An arginine sits on a loop of the target, a bacterial N-acetyltransferase domain-containing protein, offering a positive charge beside a patch of tyrosines and leucines. What does such a surface ask of a 94-residue minibinder?

The target: MSIQIRPATLDDVSALVDFNQLMARETEGKTLNPDTLSAGVRQLVDTPAFGFYLVAEQDDQIVGSLMVTYEWSDWRNGLFWWIQSVYVKPENRRQGIYSGLYHEVQRLGEQAGNVCGYRLYVEKENTQAQATYEHLGMVESHYLMYESQ

The starting binder: MKEASKEKFRKAASRAMFLLIGEVLVAGVEIPKERAEDINRRMKELIKGIYEPDSPEKFAESLKSLIEVLGKDDPEFKKVLSAIADEFVEEVNR

Here is the predicted structure of the unmutated complex.
């Protein structure tokens, strides 16, 4: 298998924007504002303190990606690494690309030495993910998340 | 199980579950309703086994059994999921 996992660079911004649009379409039936998304992706790539993207590359094409963002925990004196914006092209799914991406996240987290845990979001409005959760019987975390705009 | 072994087990089991859940979500697996209750029960037992560990061997058996159900119709995907269970076994025996 010729999958290479690496941090994203500014050259990858266009692919990451495309993947996030496709993900929003597939999971939520939404089209994201292209200017806002492009600027947000670029800013994350340019701002290491916020997090980073990883890309999976096969045959010189980006076939999957994820984003890591940081949350400080004063109780644990460390960072939670949040796994977000996970996408793999439909034709490349079920081949372990996500596992490859996540193994690299863990390798980098161990190397950093200050990671106290890994977390991921699952959106309630994700119709495909909701069906998967109902069938998988996932246990909701002990805490609820509330949002204010 | 000794405390050091419990910590090693919990770390390995949590990693295995994080990998499994992520692969299933990314794959977009549609679960037939007739299998949903069985999968739900198996998932709950795995999660309970992390908090109330019996043995690494029982966890591995439960994990492999769930993988058989999840990968029933897709041999390549089943191979990907099975590698997760193999990694768990290697990690707890290291």
């Amino acid at each position: 298998m010729s999958i290479q996992i690496r941090p994203a660079t500014l050259d990858d911004v266009s692919a990451l924007v495309d993947f996030n649009q496709l993900m929003a379409r597939e999971t939520e039936g939404k089209t994201l504002n292209p200017d806002t998304l492009s600027a947000g992706v670029r800013q994350l790539v340019d701002t290491p303190a916020f997090g980073f993207y990883l890309v999976a590359e096969q045959d010189d094409q980006i076939v999957g990606s994820l984003m890591v963002t940081y949350e400080w925990s004063d109780w644990r004196n460390g960072l939670f690494w949040w796994i977000q914006s996970v996408y793999v092209k439909p034709e490349n799914r079920r081949q372990g690309i996500y596992s490859g991406l996540y193994h690299e996240v863990q390798r980098l987290g161990e190397q950093a030495g200050n990671v106290c845990g890994y977390r991921l979001y699952v959106e309630k409005e994700n119709t495909q993910a909701q069906a998967t959760y109902e069938h998988l019987g996932m246990v909701e975390s002990h805490y609820l998340m509330y949002e204010s705009q | 199980m000794k405390e050091a072994s419990k910590e090693k087990f919990r770390k390995a089991a949590s990693r295995a579950m994080f990998l499994l859940i992520g692969e299933v979500l990314v794959a977009g697996v549609e679960i037939p309703k007739e299998r949903a209750e069985d999968i739900n029960r198996r998932m709950k037992e795995l999660i309970k086994g992390i908090y109330e560990p019996d043995s690494p061997e029982k966890f591995a058996e439960s994990l492999k059994s769930l993988i058989e159900v999840l990968g029933k119709d897709d041999p390549e995907f089943k191979k990907v999921l099975s590698a997760i269970a193999d990694e768990f076994v290697e990690e707890v025996n290291r």

That arginine, Arg94, meets binder residues Ala27, Asp74 and Phe77, while the binder's first helix lies against target Tyr98, Ser99 and Tyr102. All structures here are modelled, and all binding effects are computed from them rather than measured. Each variant carries binder substitutions and is compared with the parent, the best design so far.

Suppose someone claims that p.Leu19Tyr binds better than the parent: do you agree? You should disagree; it is predicted to bind worse. Leu19, in the first helix, rests against target Ser99, Tyr102 and His103. Tyrosine keeps these neighbours and hydrogen-bonds to target Gln106, but the binder shifts, losing contacts with target Tyr133 and, through its own Glu87, His103. The ring may be too bulky here.

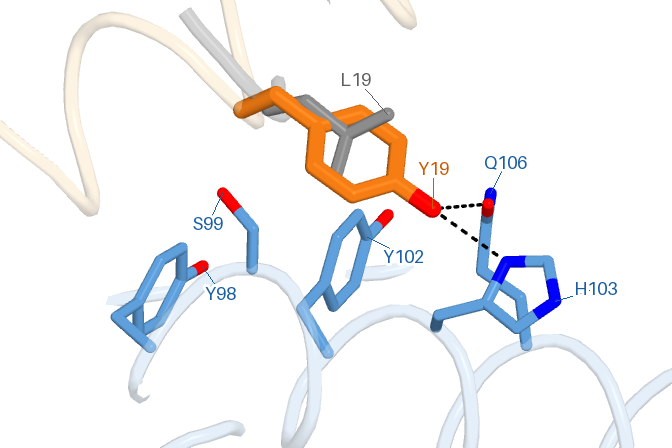
Substitution p.Leu19Tyr near target Ser99, Tyr102, His103 and Gln106, with the old side chain gray, the new one orange and target residues blue. These views use one predicted model apiece and draw its polar contacts as dashes; a bond that most other predictions lack is treated as absent in the text.

Could p.Asp74Glu cost the binder some of its grip? No, the predicted grip stays about as before. Either acid at this loop position forms a salt bridge with target Arg94, whose flexibility may accommodate the extra length.

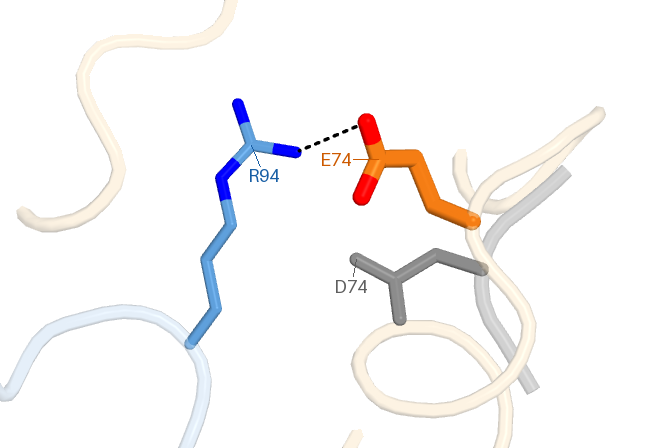
Substitution p.Asp74Glu beside target Arg94.

If p.Val80Gln were the only difference from the parent, would binding remain the same? No, it is expected to decrease. Val80, in the fourth helix, lies against target Gln95 and Gly96. Glutamine keeps the first contact but trades the second for a hydrogen bond to the glycine's backbone, which may not repay the cost of stripping water from an amide.

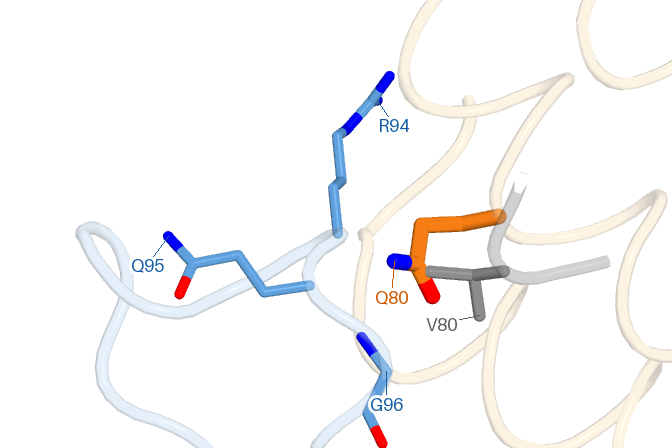
Substitution p.Val80Gln beside target Arg94, Gln95 and Gly96.

Compared with the parent, has p.Val24Met improved binding? No, predicted binding has declined. Val24, in the first helix, only grazes target Thr132, and methionine finds no lasting partner. So faint a contact hardly explains the decline.

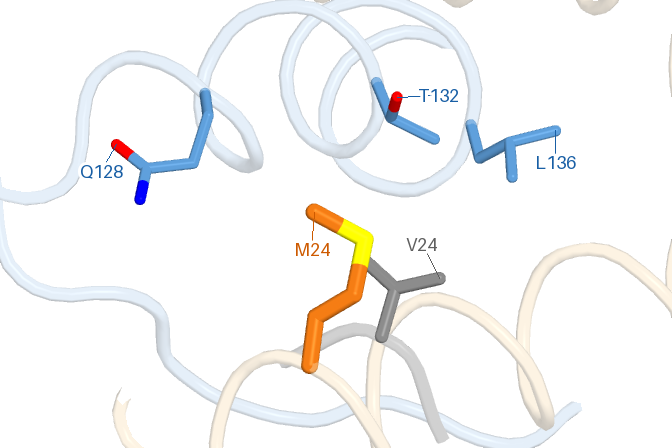
Substitution p.Val24Met near target Gln128, Thr132 and Leu136.

Would you agree that p.Asn40Arg makes a better binder? The prediction disagrees; it is about equal. Asn40, in the second helix, brushes target His135, whereas arginine reaches target Ala131 and forms a salt bridge with Glu134. Binder Tyr51 also gains contact with target Val139. Added contacts need not bring a net benefit.

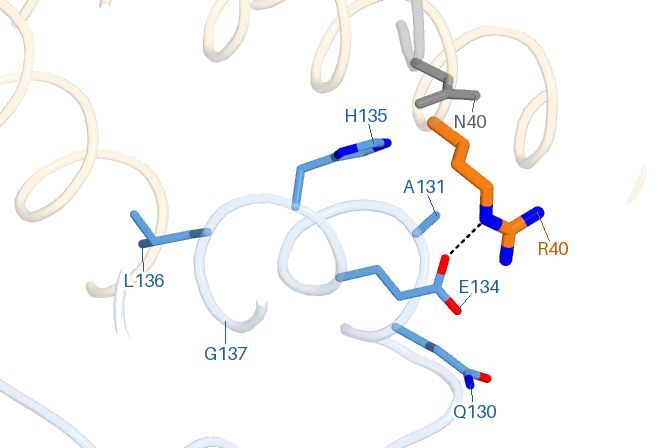
Substitution p.Asn40Arg near target Ala131, Glu134 and His135.

Might p.Glu23Asp cost some grip? Yes, the modelled grip loosens greatly. Glu23, in the first helix, sits against target Gly96 and Tyr98 and hydrogen-bonds to the backbone and side chain of Ser99. With aspartate, the binder cannot be placed reliably. The charge is unchanged, so the shorter reach is the likely problem.

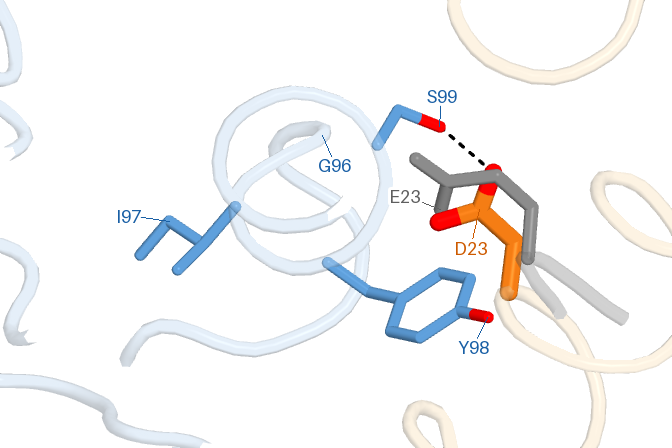
Substitution p.Glu23Asp with target Gly96, Tyr98 and Ser99.

With p.Glu30Asp as the only change, would binding stay the same? Yes, it is predicted to stay about level. Both acids merely skim target Gln128 from a binder loop, so the same shortening probably has little to disturb here.

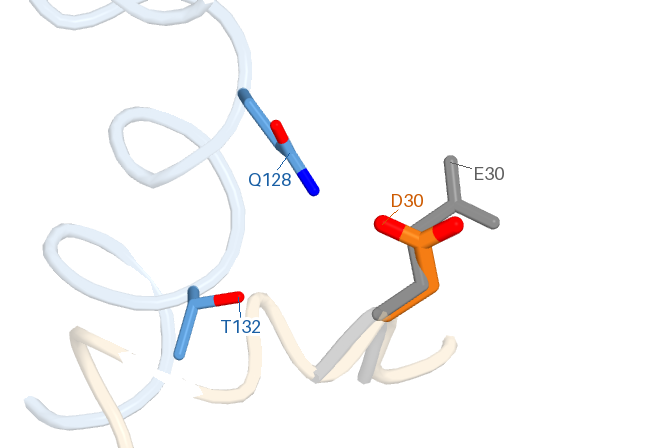
Substitution p.Glu30Asp near target Gln128 and Thr132.

Can you tell whether p.Phe18Tyr improves on the parent? It does not; computed binding declines. Phe18, in the first helix, nestles among target Tyr102, Tyr118, Arg119 and Leu120. Tyrosine leaves them for target Leu136, suggesting that this largely nonpolar pocket accommodates the added hydroxyl poorly.

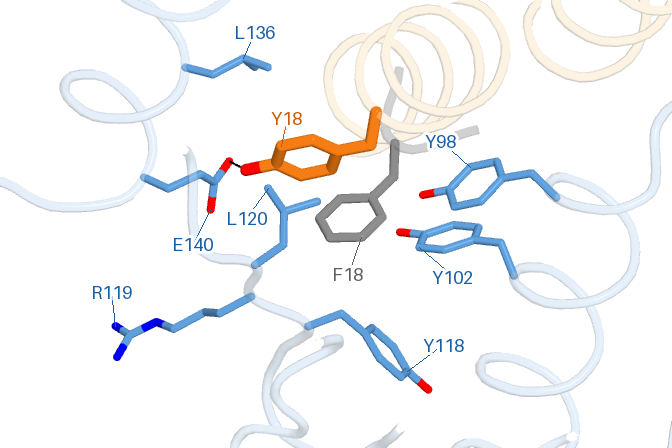
Substitution p.Phe18Tyr with target Tyr102, Tyr118, Arg119, Leu120 and Leu136.

The p.Gly22Gln variant is a better binder: agree or disagree? Disagree; it is predicted to bind far worse. Gly22 lightly touches target Tyr98, and glutamine leaves no dependable model of the complex. Having no side chain here may be what lets the first helix approach so closely.

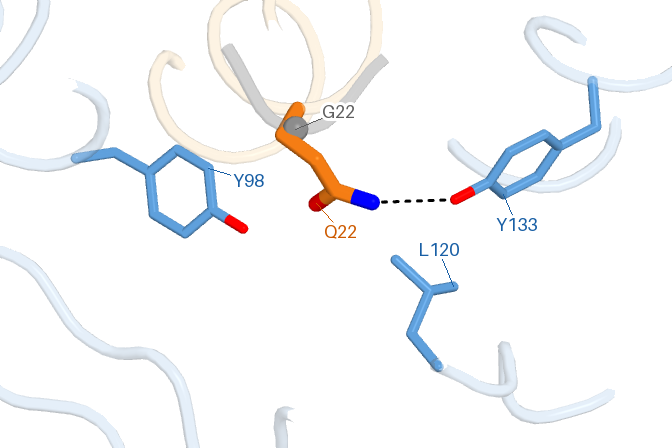
Substitution p.Gly22Gln with target Tyr98, Leu120 and Tyr133.

Could p.Leu25Met weaken the binder's hold? No, the predicted hold tightens, and this variant becomes the parent. Leu25, in the first helix, leans on target Tyr133, while methionine only grazes target Val122. An unbranched chain may settle more easily, but the contacts do not explain the gain.

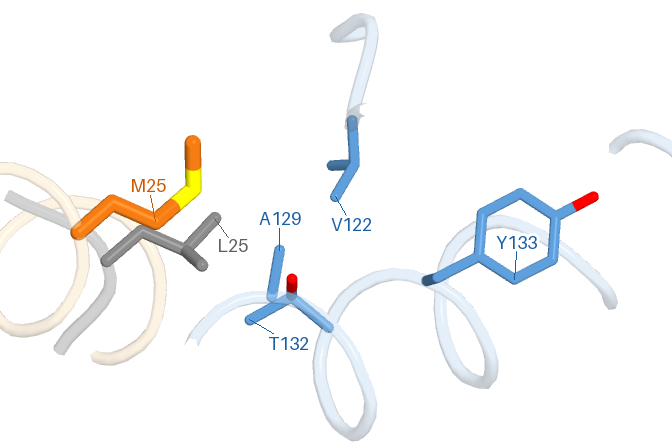
Substitution p.Leu25Met near target Val122 and Tyr133.

If only p.Phe18Met were added to this parent, would binding be unchanged? No, it is expected to increase, so Met18 is carried forward with Met25. Methionine keeps the contacts with target Tyr102, Tyr118, Arg119 and Leu120, and its backbone still hydrogen-bonds to target Tyr98. A flexible nonpolar chain perhaps fits this pocket better than either rigid ring.

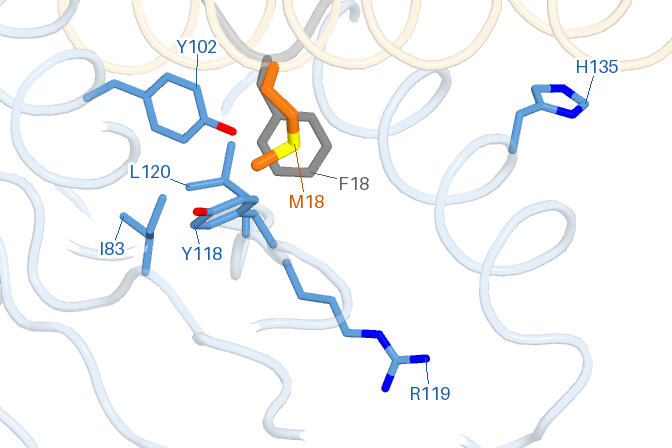
Substitution p.Phe18Met among target Tyr102, Tyr118, Arg119 and Leu120.

Against the parent, has p.Glu23Val/p.Ala27Asp/p.Val29Thr improved binding? No, predicted binding has declined sharply. Val23 cannot make glutamate's hydrogen bonds to target Ser99. Asp27, ending the first helix, adds contact with target Arg93 and a backbone hydrogen bond to Arg94, while loop residue 29 loses its faint contacts. Hydrogen bonds from binder Arg15 and Met18 also disappear. Losing Glu23 is a plausible cause, though this variant does not isolate it.

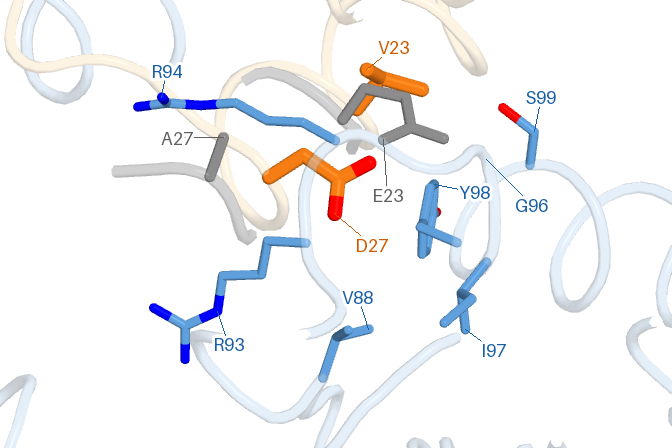
Substitutions p.Glu23Val/p.Ala27Asp near target Arg93, Arg94, Tyr98 and Ser99.

Do you accept the claim that p.Glu23Tyr/p.Gly28Tyr/p.Val29Leu binds better? Reject it; predicted binding is far worse. No trustworthy placement emerges, so the new contacts are unknown. In the parent, loop residues 28 and 29 only brush the target, which casts suspicion on replacing Glu23 with a bulky ring, but any of the substitutions could contribute.

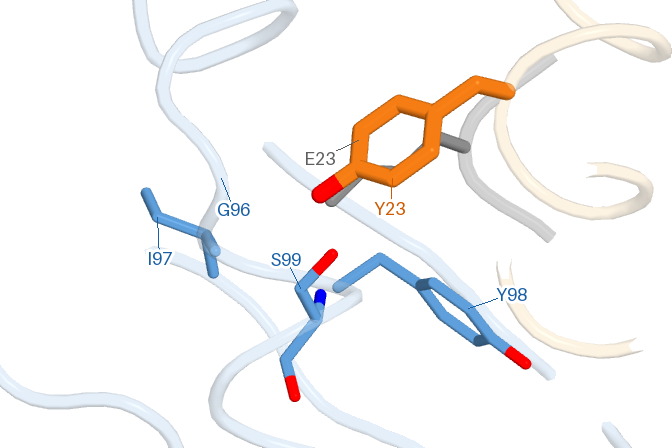
Substitution p.Glu23Tyr, laid onto the parent's pose, with target Gly96, Tyr98 and Ser99.

Could p.Gly28Lys loosen the grip? No, the computed grip is much as before. Glycine skims target Arg94, whereas lysine reaches from the loop to form a salt bridge with target Glu123. Competition from water may leave that pairing little net value.

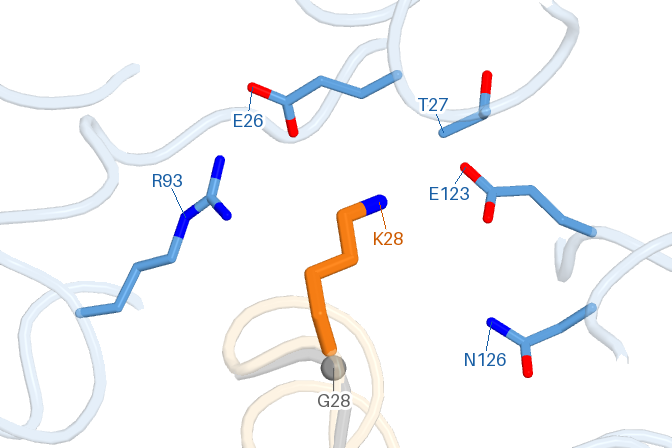
Substitution p.Gly28Lys near target Arg93 and Glu123.

If p.Arg15Gln/p.Phe77Ala/p.Glu87Asp were all that differed, would binding remain the same? No, it is predicted to fall steeply. In the first helix, Gln15 keeps arginine's hydrogen bond to target Gln106 but not the one to His103. In the fourth, Asp87 also loses target His103, Ala77 offers target Arg94 a smaller surface, and Val80 slips off target Gly96. Abandoning that histidine may matter, despite new contacts elsewhere, but the effects cannot be separated.

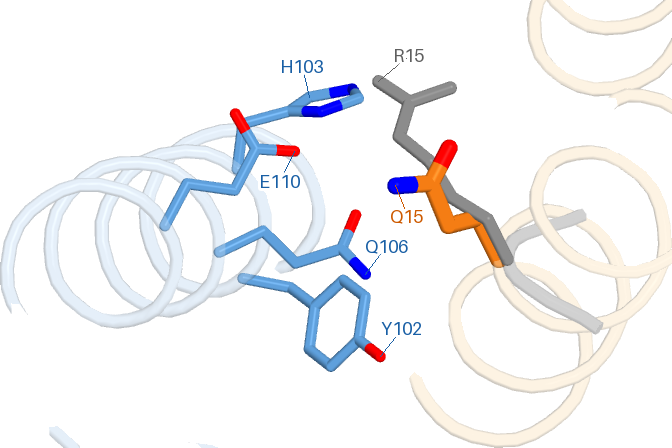
Substitution p.Arg15Gln near target His103 and Gln106.

Would you say p.Val26Glu has improved on the parent? No, modelled binding has declined greatly. Val26, in the first helix, presses against target Val88 and Tyr98. Glutamate gains a hydrogen bond to the target's Val88 backbone and a salt bridge with its Arg93, but leaves Tyr98 as the binder shifts. Polar links apparently cannot replace the nonpolar fit.

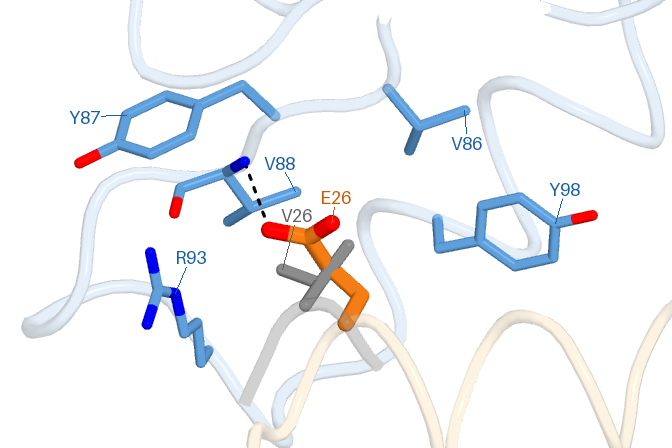
Substitution p.Val26Glu with target Tyr87, Val88, Arg93 and Tyr98.

The p.Arg15Lys/p.Ile39Val/p.Asn40Ser variant is a better binder: agree or disagree? Agree; it is predicted to bind better, and these substitutions are kept. Lys15 still lies against target Gln106, without arginine's hydrogen bonds. In the second helix, Val39 meets target Leu136 where isoleucine had no stable partner, and Ser40 replaces glancing contacts with a hydrogen bond between its backbone and that of target His135. Binder Met43 and Glu87 gain packing against target Leu136 and His103, respectively. Smaller side chains may let the second helix settle closer, though no single substitution can take the credit.

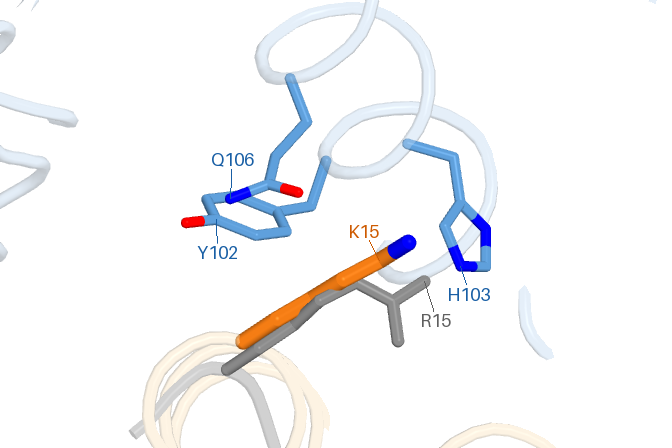
Substitution p.Arg15Lys near target Tyr102, His103 and Gln106.

The best design overall therefore carries p.Arg15Lys/p.Phe18Met/p.Leu25Met/p.Ile39Val/p.Asn40Ser. It is predicted to bind far better than the start, and its interface is modelled with confidence.

Its sequence: MKEASKEKFRKAASKAMMLLIGEVMVAGVEIPKERAEDVSRRMKELIKGIYEPDSPEKFAESLKSLIEVLGKDDPEFKKVLSAIADEFVEEVNR

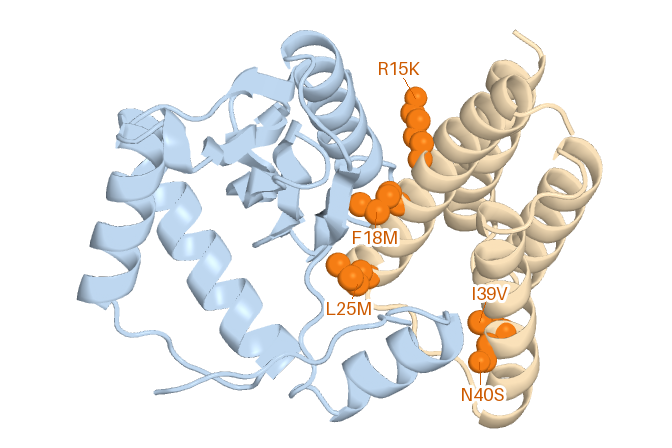
The final complex, with the target pale blue, the binder pale orange and side chains that differ from the start as orange spheres.

So what does this target want? The predictions favor a first helix that carries the interface: flexible, nonpolar Met18 in the pocket by target Tyr102 and Leu120, leucine at 19, glycine at 22, and Glu23 with the reach to hydrogen-bond to target Ser99. They also favor valine at 24, methionine at 25, and compact, nonpolar Val26 against target Val88 and Tyr98. Around this core, they favor an acid at 74 facing target Arg94 and valine at 80. On the weaker evidence of combined changes, they support Glu87 at target His103 and small residues at 39 and 40 beside target His135 and Leu136. They argue against tyrosine at binder positions 18 or 19, bulk at 22, a shorter acid at 23, and trading nonpolar packing at 26 or 80 for polar bonds.